Engineer: The target is peptide methionine sulfoxide reductase MsrB: MKPNYILLLDFAAVFSYLSFVTGSAAQSGAHTPQNTPAVSGKTWHGSTLPDKEELKAKLSPLQFAVTQHDETEPPFKNEYWDNKQPGIYVDIVSGEPLFSSTHKYDSGTGWPSFYQPLAAGHIVEKEDRGLFFTRTEVRGRLADSHLGHVFSDGPPPTGLRYCINSAALRFIPADALDKECYGELLYLFDQ

The starting design is a minibinder of 63 residues: MTEEEEIREILKNVAQGKPYDFSELSESSKEIAIELLRKEIAESMSIAEYALLKRILEEVLEA

Co-folded model of the target and the binder:
């Protein structure tokens, strides 16, 4: 038995440390809560978050299973794994901006993959102790939606791979940002 | 230590490269191992982890 695999579990703790070191300069404006578990009760645009019954009615069974029951969708058979359009990915429940196409890459895994979130303060990372592996789960801060996991096998500049379920996301094309009330994010697509 | 806890430790050691003869397991222990492996496979987002877990599952099923 090699103790080196135990040290890989310590890498999960290091991920938590790095997340804390990047600071929490609360940058999302007045719409987002600070420094606490997801208890805001509000969507990104200020409406009341749906309750479980409303979510069952609004979400597909797969979207509900992924976001509410921490399930994982099939690889290569999901909406965004091969999406190359410029735009952003928001939390399907809260509308919180989570990822940008400018950070998306083809990992070969069959799930949408990003080397960083759009803003560190929009996601929450938690230790996830599985049977064989300890992983770092990624959740949306506002809705506490299960999104996926982050791994340390990603490309430069971060070395990270945020492997995210399409079923937790809604894509907003760059040319629709303003009319969807995400105009503050148009700068991501300025060249 | 419960039967499930023993099976979890065996599977963890096998995933770390320790050989194990799954024909030594009782039928109830094999069913526990299969259930645990299938749950973990369904949750895996890593191609390397998926391939490892599938190989271990095949070994248990063939024993």
């Amino acid at each position: 038995m090699k103790p080196n695999y135990i040290l890989l579990l310590d890498f999960a703790a290091v991920f938590s440390y790095l997340s804390f070191v990047t600071g929490s300069a609360a940058q999302s404006g007045a719409h987002t809560p600070q420094n606490t578990p997801a208890v805001s009760g509000k969507t990104w645009h200020g409406s009341t978050l749906p309750d479980k019954e409303e979510l069952k009615a609004k979400l597909s069974p797969l979207q509900f299973a992924v976001t509410q029951h921490d399930e994982t969708e099939p690889p290569f058979k999901n909406e965004y794994w091969d999406n190359k359009q410029p735009g952003i990915y928001v939390d399907i429940v809260s509308g919180e901006p989570l990822f940008s196409s400018t950070h998306k890459y083809d990992s070969g895994t069959g799930w949408p993959s990003f080397y960083q979130p759009l803003a560190a303060g929009h996601i929450v990372e938690k230790e996830d102790r599985g049977l064989f592996f300890t992983r770092t789960e990624v959740r949306g801060r506002l809705a506490d939606s299960h999104l996926g996991h982050v791994f340390s096998d990603g490309p430069p500049p971060t070395g990270l791979r945020y492997c995210i379920n399409s079923a937790a996301l809604r894509f907003i094309p760059a040319d629709a940002l303003d009319k969807e009330c995400y105009g503050e994010l148009l700068y991501l697509f300025d060249q | 230590m419960t039967e499930e806890e023993e099976i979890r430790e065996i599977l963890k050691n096998v995933a770390q490269g320790k050989p194990y003869d799954f024909s030594e397991l009782s039928e109830s222990s094999k069913e526990i191992a299969i259930e645990l492996l299938r749950k973990e496979i369904a949750e895996s987002m890593s191609i390397a982890e998926y391939a490892l877990l599938k190989r271990i599952l095949e070994e248990v099923l063939e024993a």

What is the site like?

Analyst: The target's strands supply R135, G148, H149, F151, R161, C163 and I164, and its loops add T72, T109, W111, L131, F132, F133, D153 and N165. All structures and outcomes here are computed predictions, with no laboratory measurement behind them.

Engineer: What do L36W and L37Q do together in the binder's helix 2?

Analyst: The starting design has no reliable placement on the target, so neither leucine has known contacts. The pair is expected to reduce affinity. The mutant cannot be placed either, leaving the cause unclear.

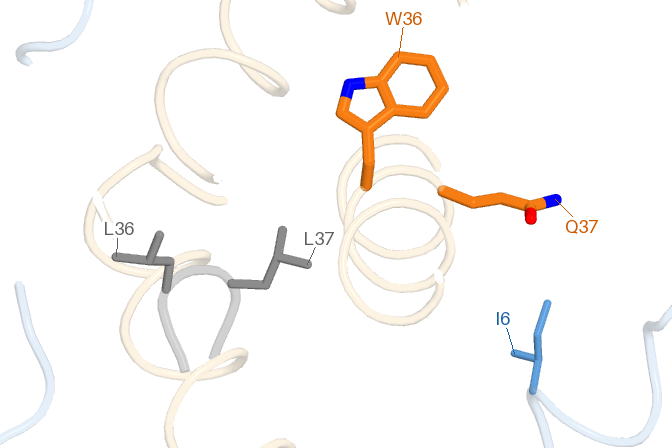
L36W and L37Q with target I6, the old binder overlaid on the new pose, with old side chains gray, new ones orange and target residues blue. Only one of the repeated predictions is pictured each time, with dashes for its possible hydrogen bonds; a bond that most other predictions lack is treated as absent in the text.

Engineer: And Q16F in helix 1, combined with L36Y?

Analyst: Again the original contacts are unknown, and these edits are also expected to reduce affinity. The pose stays uncertain. Both mutants put an aromatic ring at position 36, but neither isolates it.

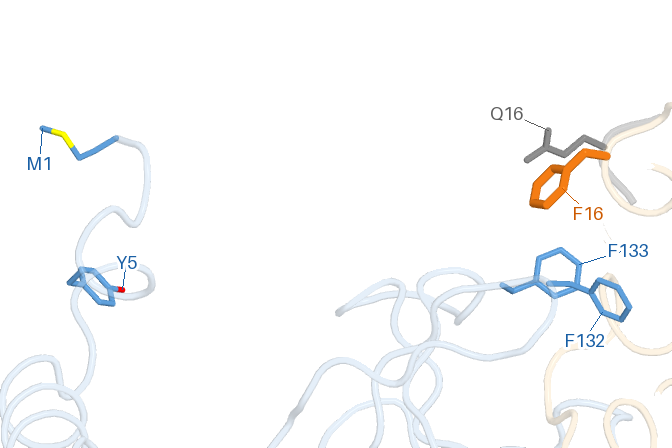
Q16F with target M1, Y5, F132 and F133.

Engineer: What about K12I alone, in helix 1?

Analyst: The lysine has no assignable partner. Replacing it is expected to reduce affinity, with no dependable structure to say why. The starting design remains the parent sequence, on which each mutant is built and against which it is judged.

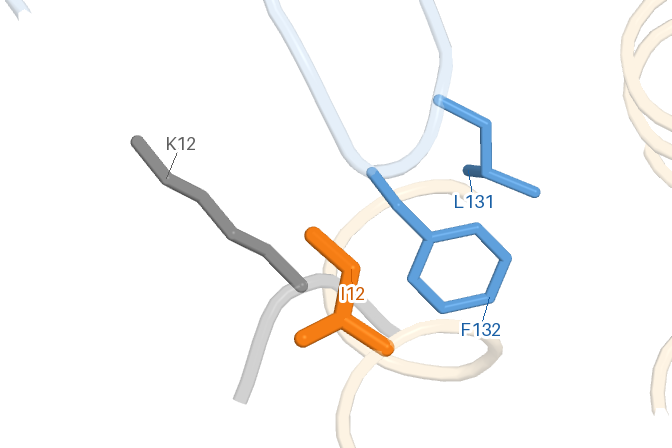
K12I with target L131 and F132.

Engineer: How does M45E fare, in the loop between helices 2 and 3?

Analyst: What the methionine touches is unresolved. Glutamate is expected to leave affinity about the same, and the placement is still unsettled, so the edit is not kept.

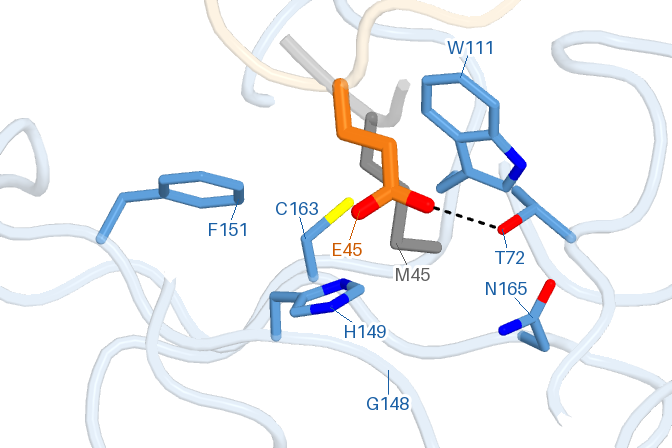
M45E with target T72, W111, G148, H149, F151, C163 and N165.

Engineer: And E40V, in helix 2?

Analyst: The glutamate's contacts are likewise unknown. This edit is expected to enhance affinity, and it enters the parent sequence. The binder now takes a credible pose, with V40 against target F132. A nonpolar side chain plausibly suits that ring in this background.

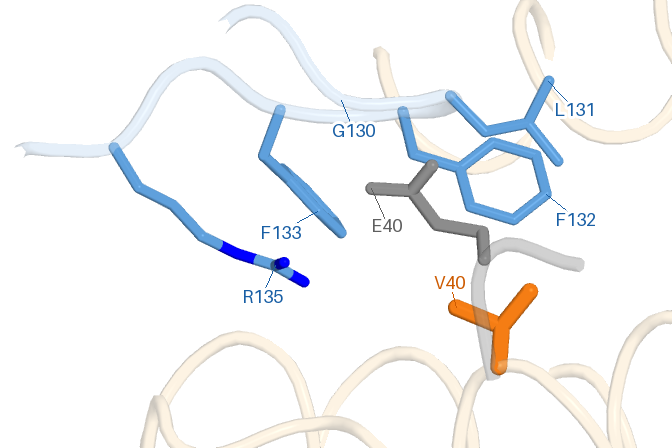
E40V with target G130, L131, F132, F133 and R135.

Engineer: What happens with A42M, further along that helix?

Analyst: A42 just grazes target P75 and W111. Methionine is expected to reduce affinity sharply, and the pose becomes unreliable again. There may be too little room for a long side chain.

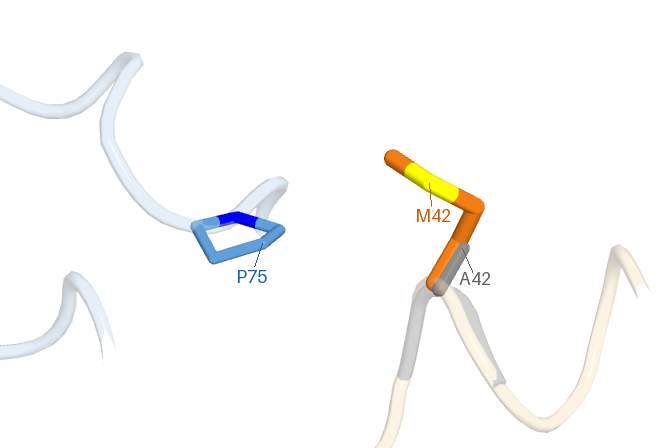
A42M overlaid on the earlier design's pose, with target P75.

Engineer: How about L52I with L53F, in helix 3?

Analyst: Both leucines rest on target F133, and L53 also meets target F132. Predicted affinity is essentially unchanged, so the parent sequence stands. F53 keeps both partners, while I52 only brushes target F133. This patch seems to tolerate some variety in hydrophobic shape.

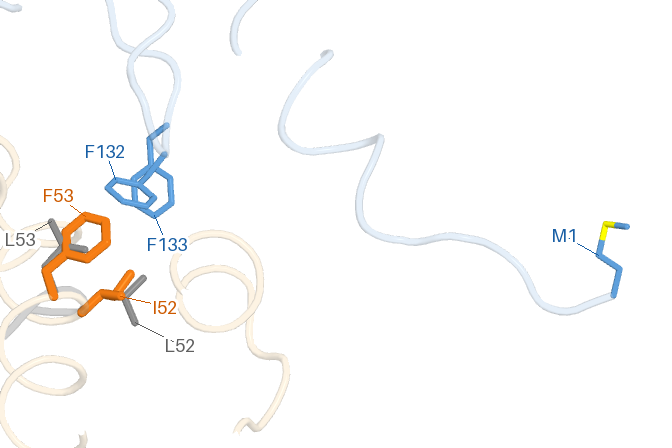
L52I and L53F with target M1, F132 and F133.

Engineer: And E49L, in the same helix?

Analyst: E49 lies against target F133 and forms a salt bridge with target R135. The edit is expected to reduce affinity greatly, and no trustworthy pose remains. Leucine cannot pair with arginine, so losing the carboxylate is a likely cause.

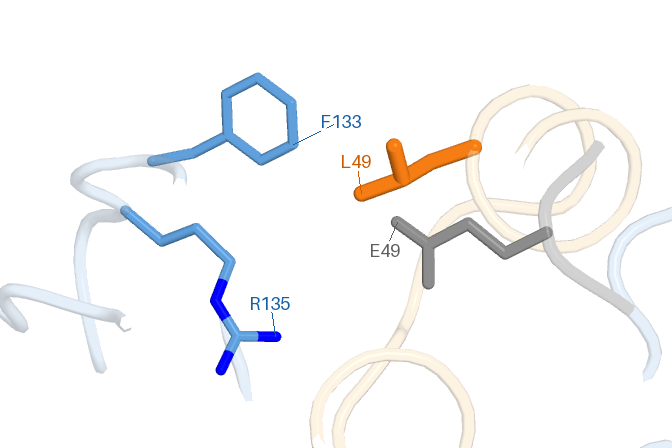
E49L with target F133 and R135.

Engineer: What does the charge reversal E43K do in the binder's loop?

Analyst: E43 contacts target T72. Lysine is expected to enhance affinity greatly, and this mutant becomes the parent sequence. K43 keeps that contact and adds a salt bridge to target E71, although binder L53 loses touch with target F133. Putting a positive charge in place of a negative one near that glutamate probably explains the gain.

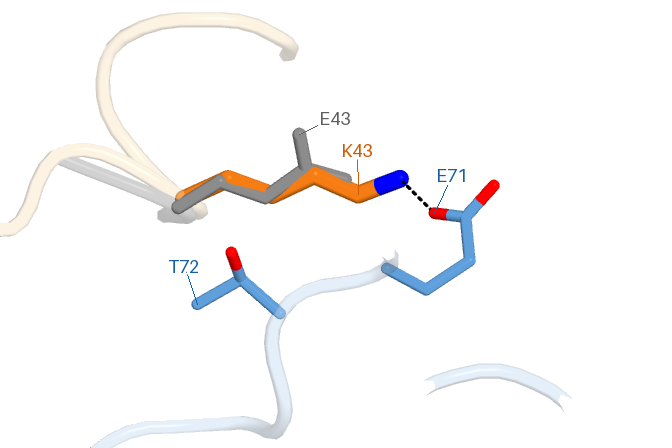
E43K with target E71 and T72.

Engineer: What about V40E, restoring the glutamate, together with S44Q in the loop?

Analyst: V40 sits on target F132, and S44 hardly reaches target W111. Together the edits are expected to enhance affinity, and both carry forward. E40 still meets target F132. Q44 nestles among target T72, W111, F151 and C163, hydrogen bonding to target H149 and the backbone of target C163, while its own backbone bonds to target R135.

The binder also moves: its R8 reaches target L131, its I47 touches target D153 and makes a backbone hydrogen bond to it, and its M45 leaves target T72, W111 and F151. Glutamine appears to take over that pocket and satisfy its polar groups, though the paired edits cannot be credited separately.

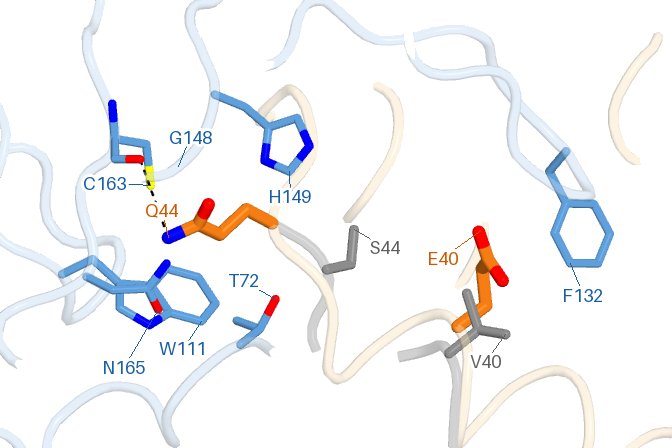
V40E and S44Q with target T72, W111, F132, G148, H149, C163 and N165.

Engineer: How does L53K compare?

Analyst: In this parent sequence, L53 lies against both F132 and F133 of the target. Lysine is expected to reduce affinity substantially. K53 retains only the first ring and sits near the positive charge of target R135. In the shifted pose, binder E49 gains a salt bridge to that arginine and binder K12 loses target L131. Repulsion and poorer hydrophobic packing probably outweigh the added bridge.

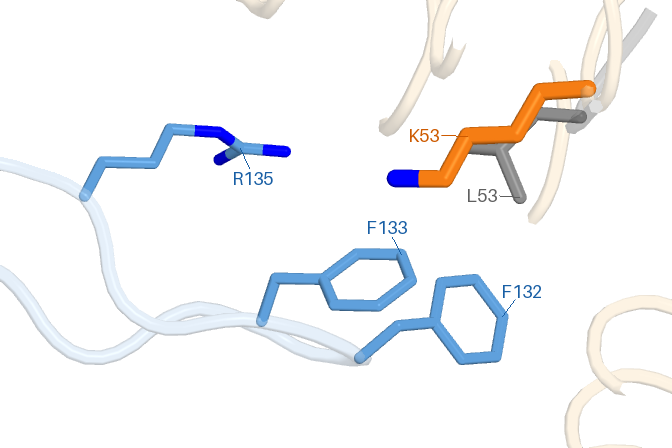
L53K with target F132, F133 and R135.

Engineer: And the loop edits M45I and S46D?

Analyst: The backbone of M45 hydrogen bonds to target R161, while S46 skims target F151, D153 and R161. This combination is expected to reduce affinity. I45 preserves the bond as the pose shifts, but D46 lies close to target D153. The two acids may repel each other, though isoleucine could contribute too.

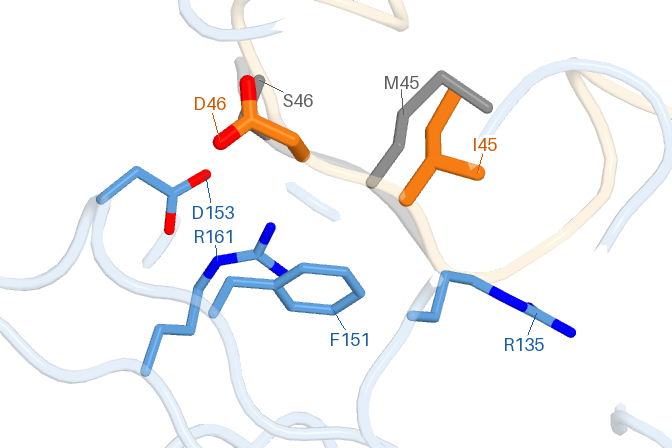
M45I and S46D with target R135, F151, D153 and R161, the old binder overlaid on the new pose.

Engineer: What comes of Q44P with E49D?

Analyst: Q44 occupies the pocket by target W111, and E49 leans on target F133. The two edits are expected to reduce affinity. The binder shifts, with D49 still on that phenylalanine. P44 keeps target T72, W111 and F151 and the backbone bond to target R135, but loses the hydrogen bonds to target H149 and C163. That loss is a plausible cause, although the shorter acid may also matter.

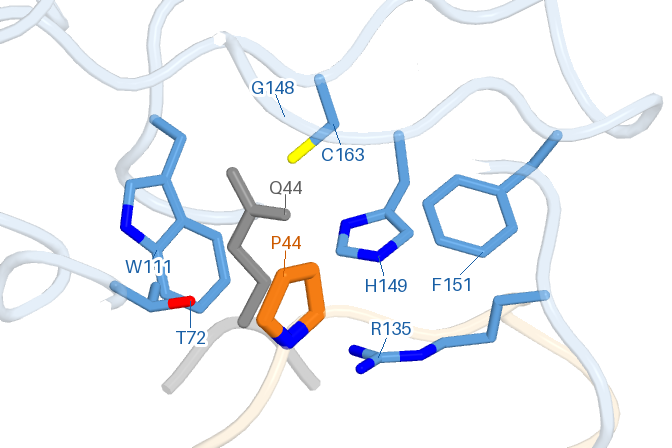
Q44P with target T72, W111, R135, G148, H149, F151 and C163.

Engineer: And L37K with Q44Y?

Analyst: L37 contacts target F132, and Q44 makes its pocket hydrogen bonds. These edits are expected to reduce affinity severely, and the mutant cannot be placed with confidence. Tyrosine may be too bulky for the pocket, lysine may suit the aromatic surface poorly, or both.

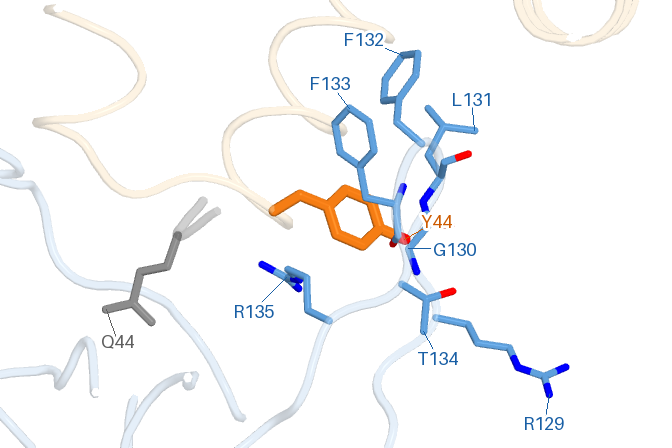
Q44Y overlaid on the earlier design's pose, with target R129, G130, L131, F132, F133, T134 and R135.

Engineer: What about E40K and E49S together?

Analyst: E40 touches target F132, and E49 touches target F133. Replacing both is expected to reduce affinity steeply, leaving no dependable pose. Removing two acids and adding a base might disfavor the surface around target R135, but there are no contacts to confirm that.

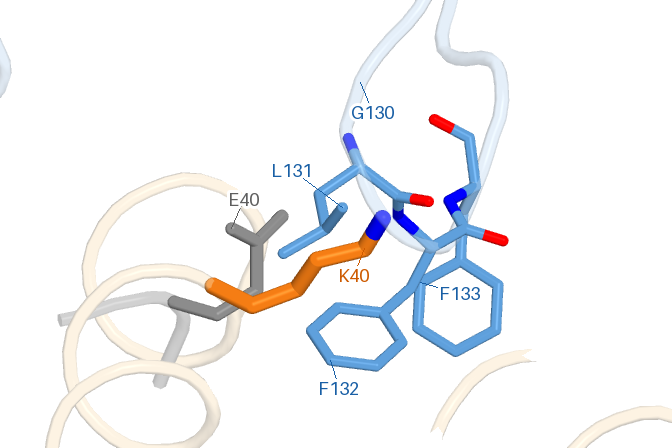
E40K overlaid on the earlier design's pose, with target G130, L131, F132 and F133.

Engineer: How do A15V in helix 1 and M45L in the loop fare?

Analyst: A15 makes only glancing contact with target F132, and M45 bonds through its backbone to target R161. The pair is expected to enhance affinity and joins the parent sequence. V15 now presses on target F132 and F133, while L45 keeps the backbone bond and adds target F133. As the pose adjusts, binder K12 moves from target L131 to F132, binder E40 reaches target L131, and binder K43 meets target R135. Fuller coverage of the two rings probably helps, though neither edit is tested alone.

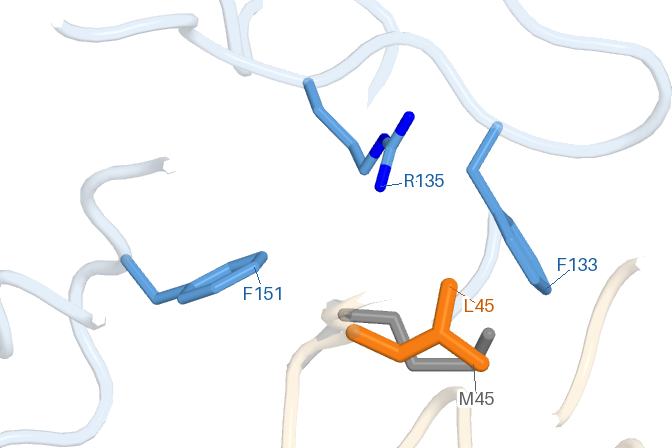
M45L with target F133, R135 and F151, the old binder overlaid on the new pose.

Engineer: And Q44V by itself?

Analyst: Q44 fits against target T72, W111, F151 and C163, with hydrogen bonds to target R135, H149 and C163. Valine is expected to reduce affinity by a large margin, and the placement becomes uncertain. Short, branched and nonpolar, it probably matches neither the reach nor the bonding of glutamine.

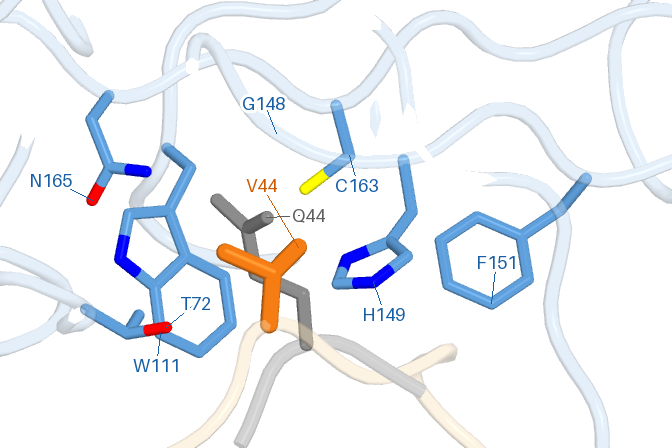
Q44V with target T72, W111, G148, H149, F151, C163 and N165.

Engineer: Which design ranks highest overall?

Analyst: The one carrying A15V, E43K, S44Q and M45L, with position 40 back at glutamate. Its interface is confidently modelled, and its predicted affinity is far above that of the start. Its sequence is: MTEEEEIREILKNVVQGKPYDFSELSESSKEIAIELLRKEIAKQLSIAEYALLKRILEEVLEA

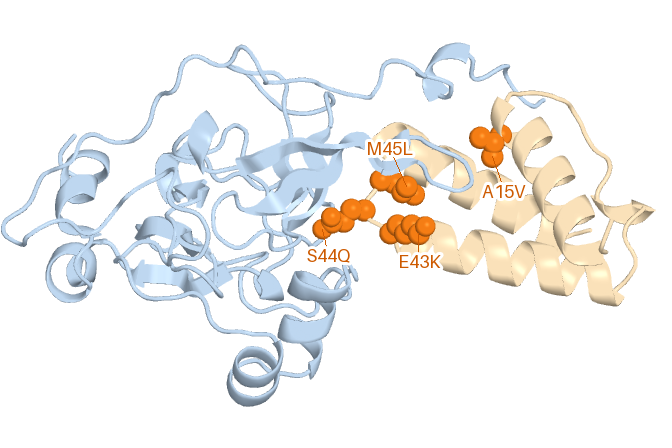
The whole final complex, with the target pale blue, the binder pale orange and side chains that differ from the start as orange spheres.

Engineer: So what does this target want from a binder?

Analyst: The predictions favor glutamine at binder position 44, filling the pocket lined by target W111 and F151 and hydrogen bonding to target H149 and C163. Beside it, the backbones of binder L45 and I47 bond to target R161 and D153. They also favor hydrophobic side chains around target F132 and F133, supplied by binder L11, V15, L37, L45 and L53, with binder R8, K12 and E40 adding contact along target L131 and F132.

At binder position 49 they prefer glutamate, although its salt bridge depends on the pose. At 43 they prefer lysine to glutamate, even though in the final model it lies by the like-charged target R135 and no longer bridges to target E71.

They disfavor methionine's bulk at binder position 42, valine at 44, leucine at 49, lysine at 53 and, in the starting design, isoleucine at 12. Proline or tyrosine at 44, aspartate at 46 and lysine at 37 or 40 also look unfavorable, but that evidence comes only from paired edits.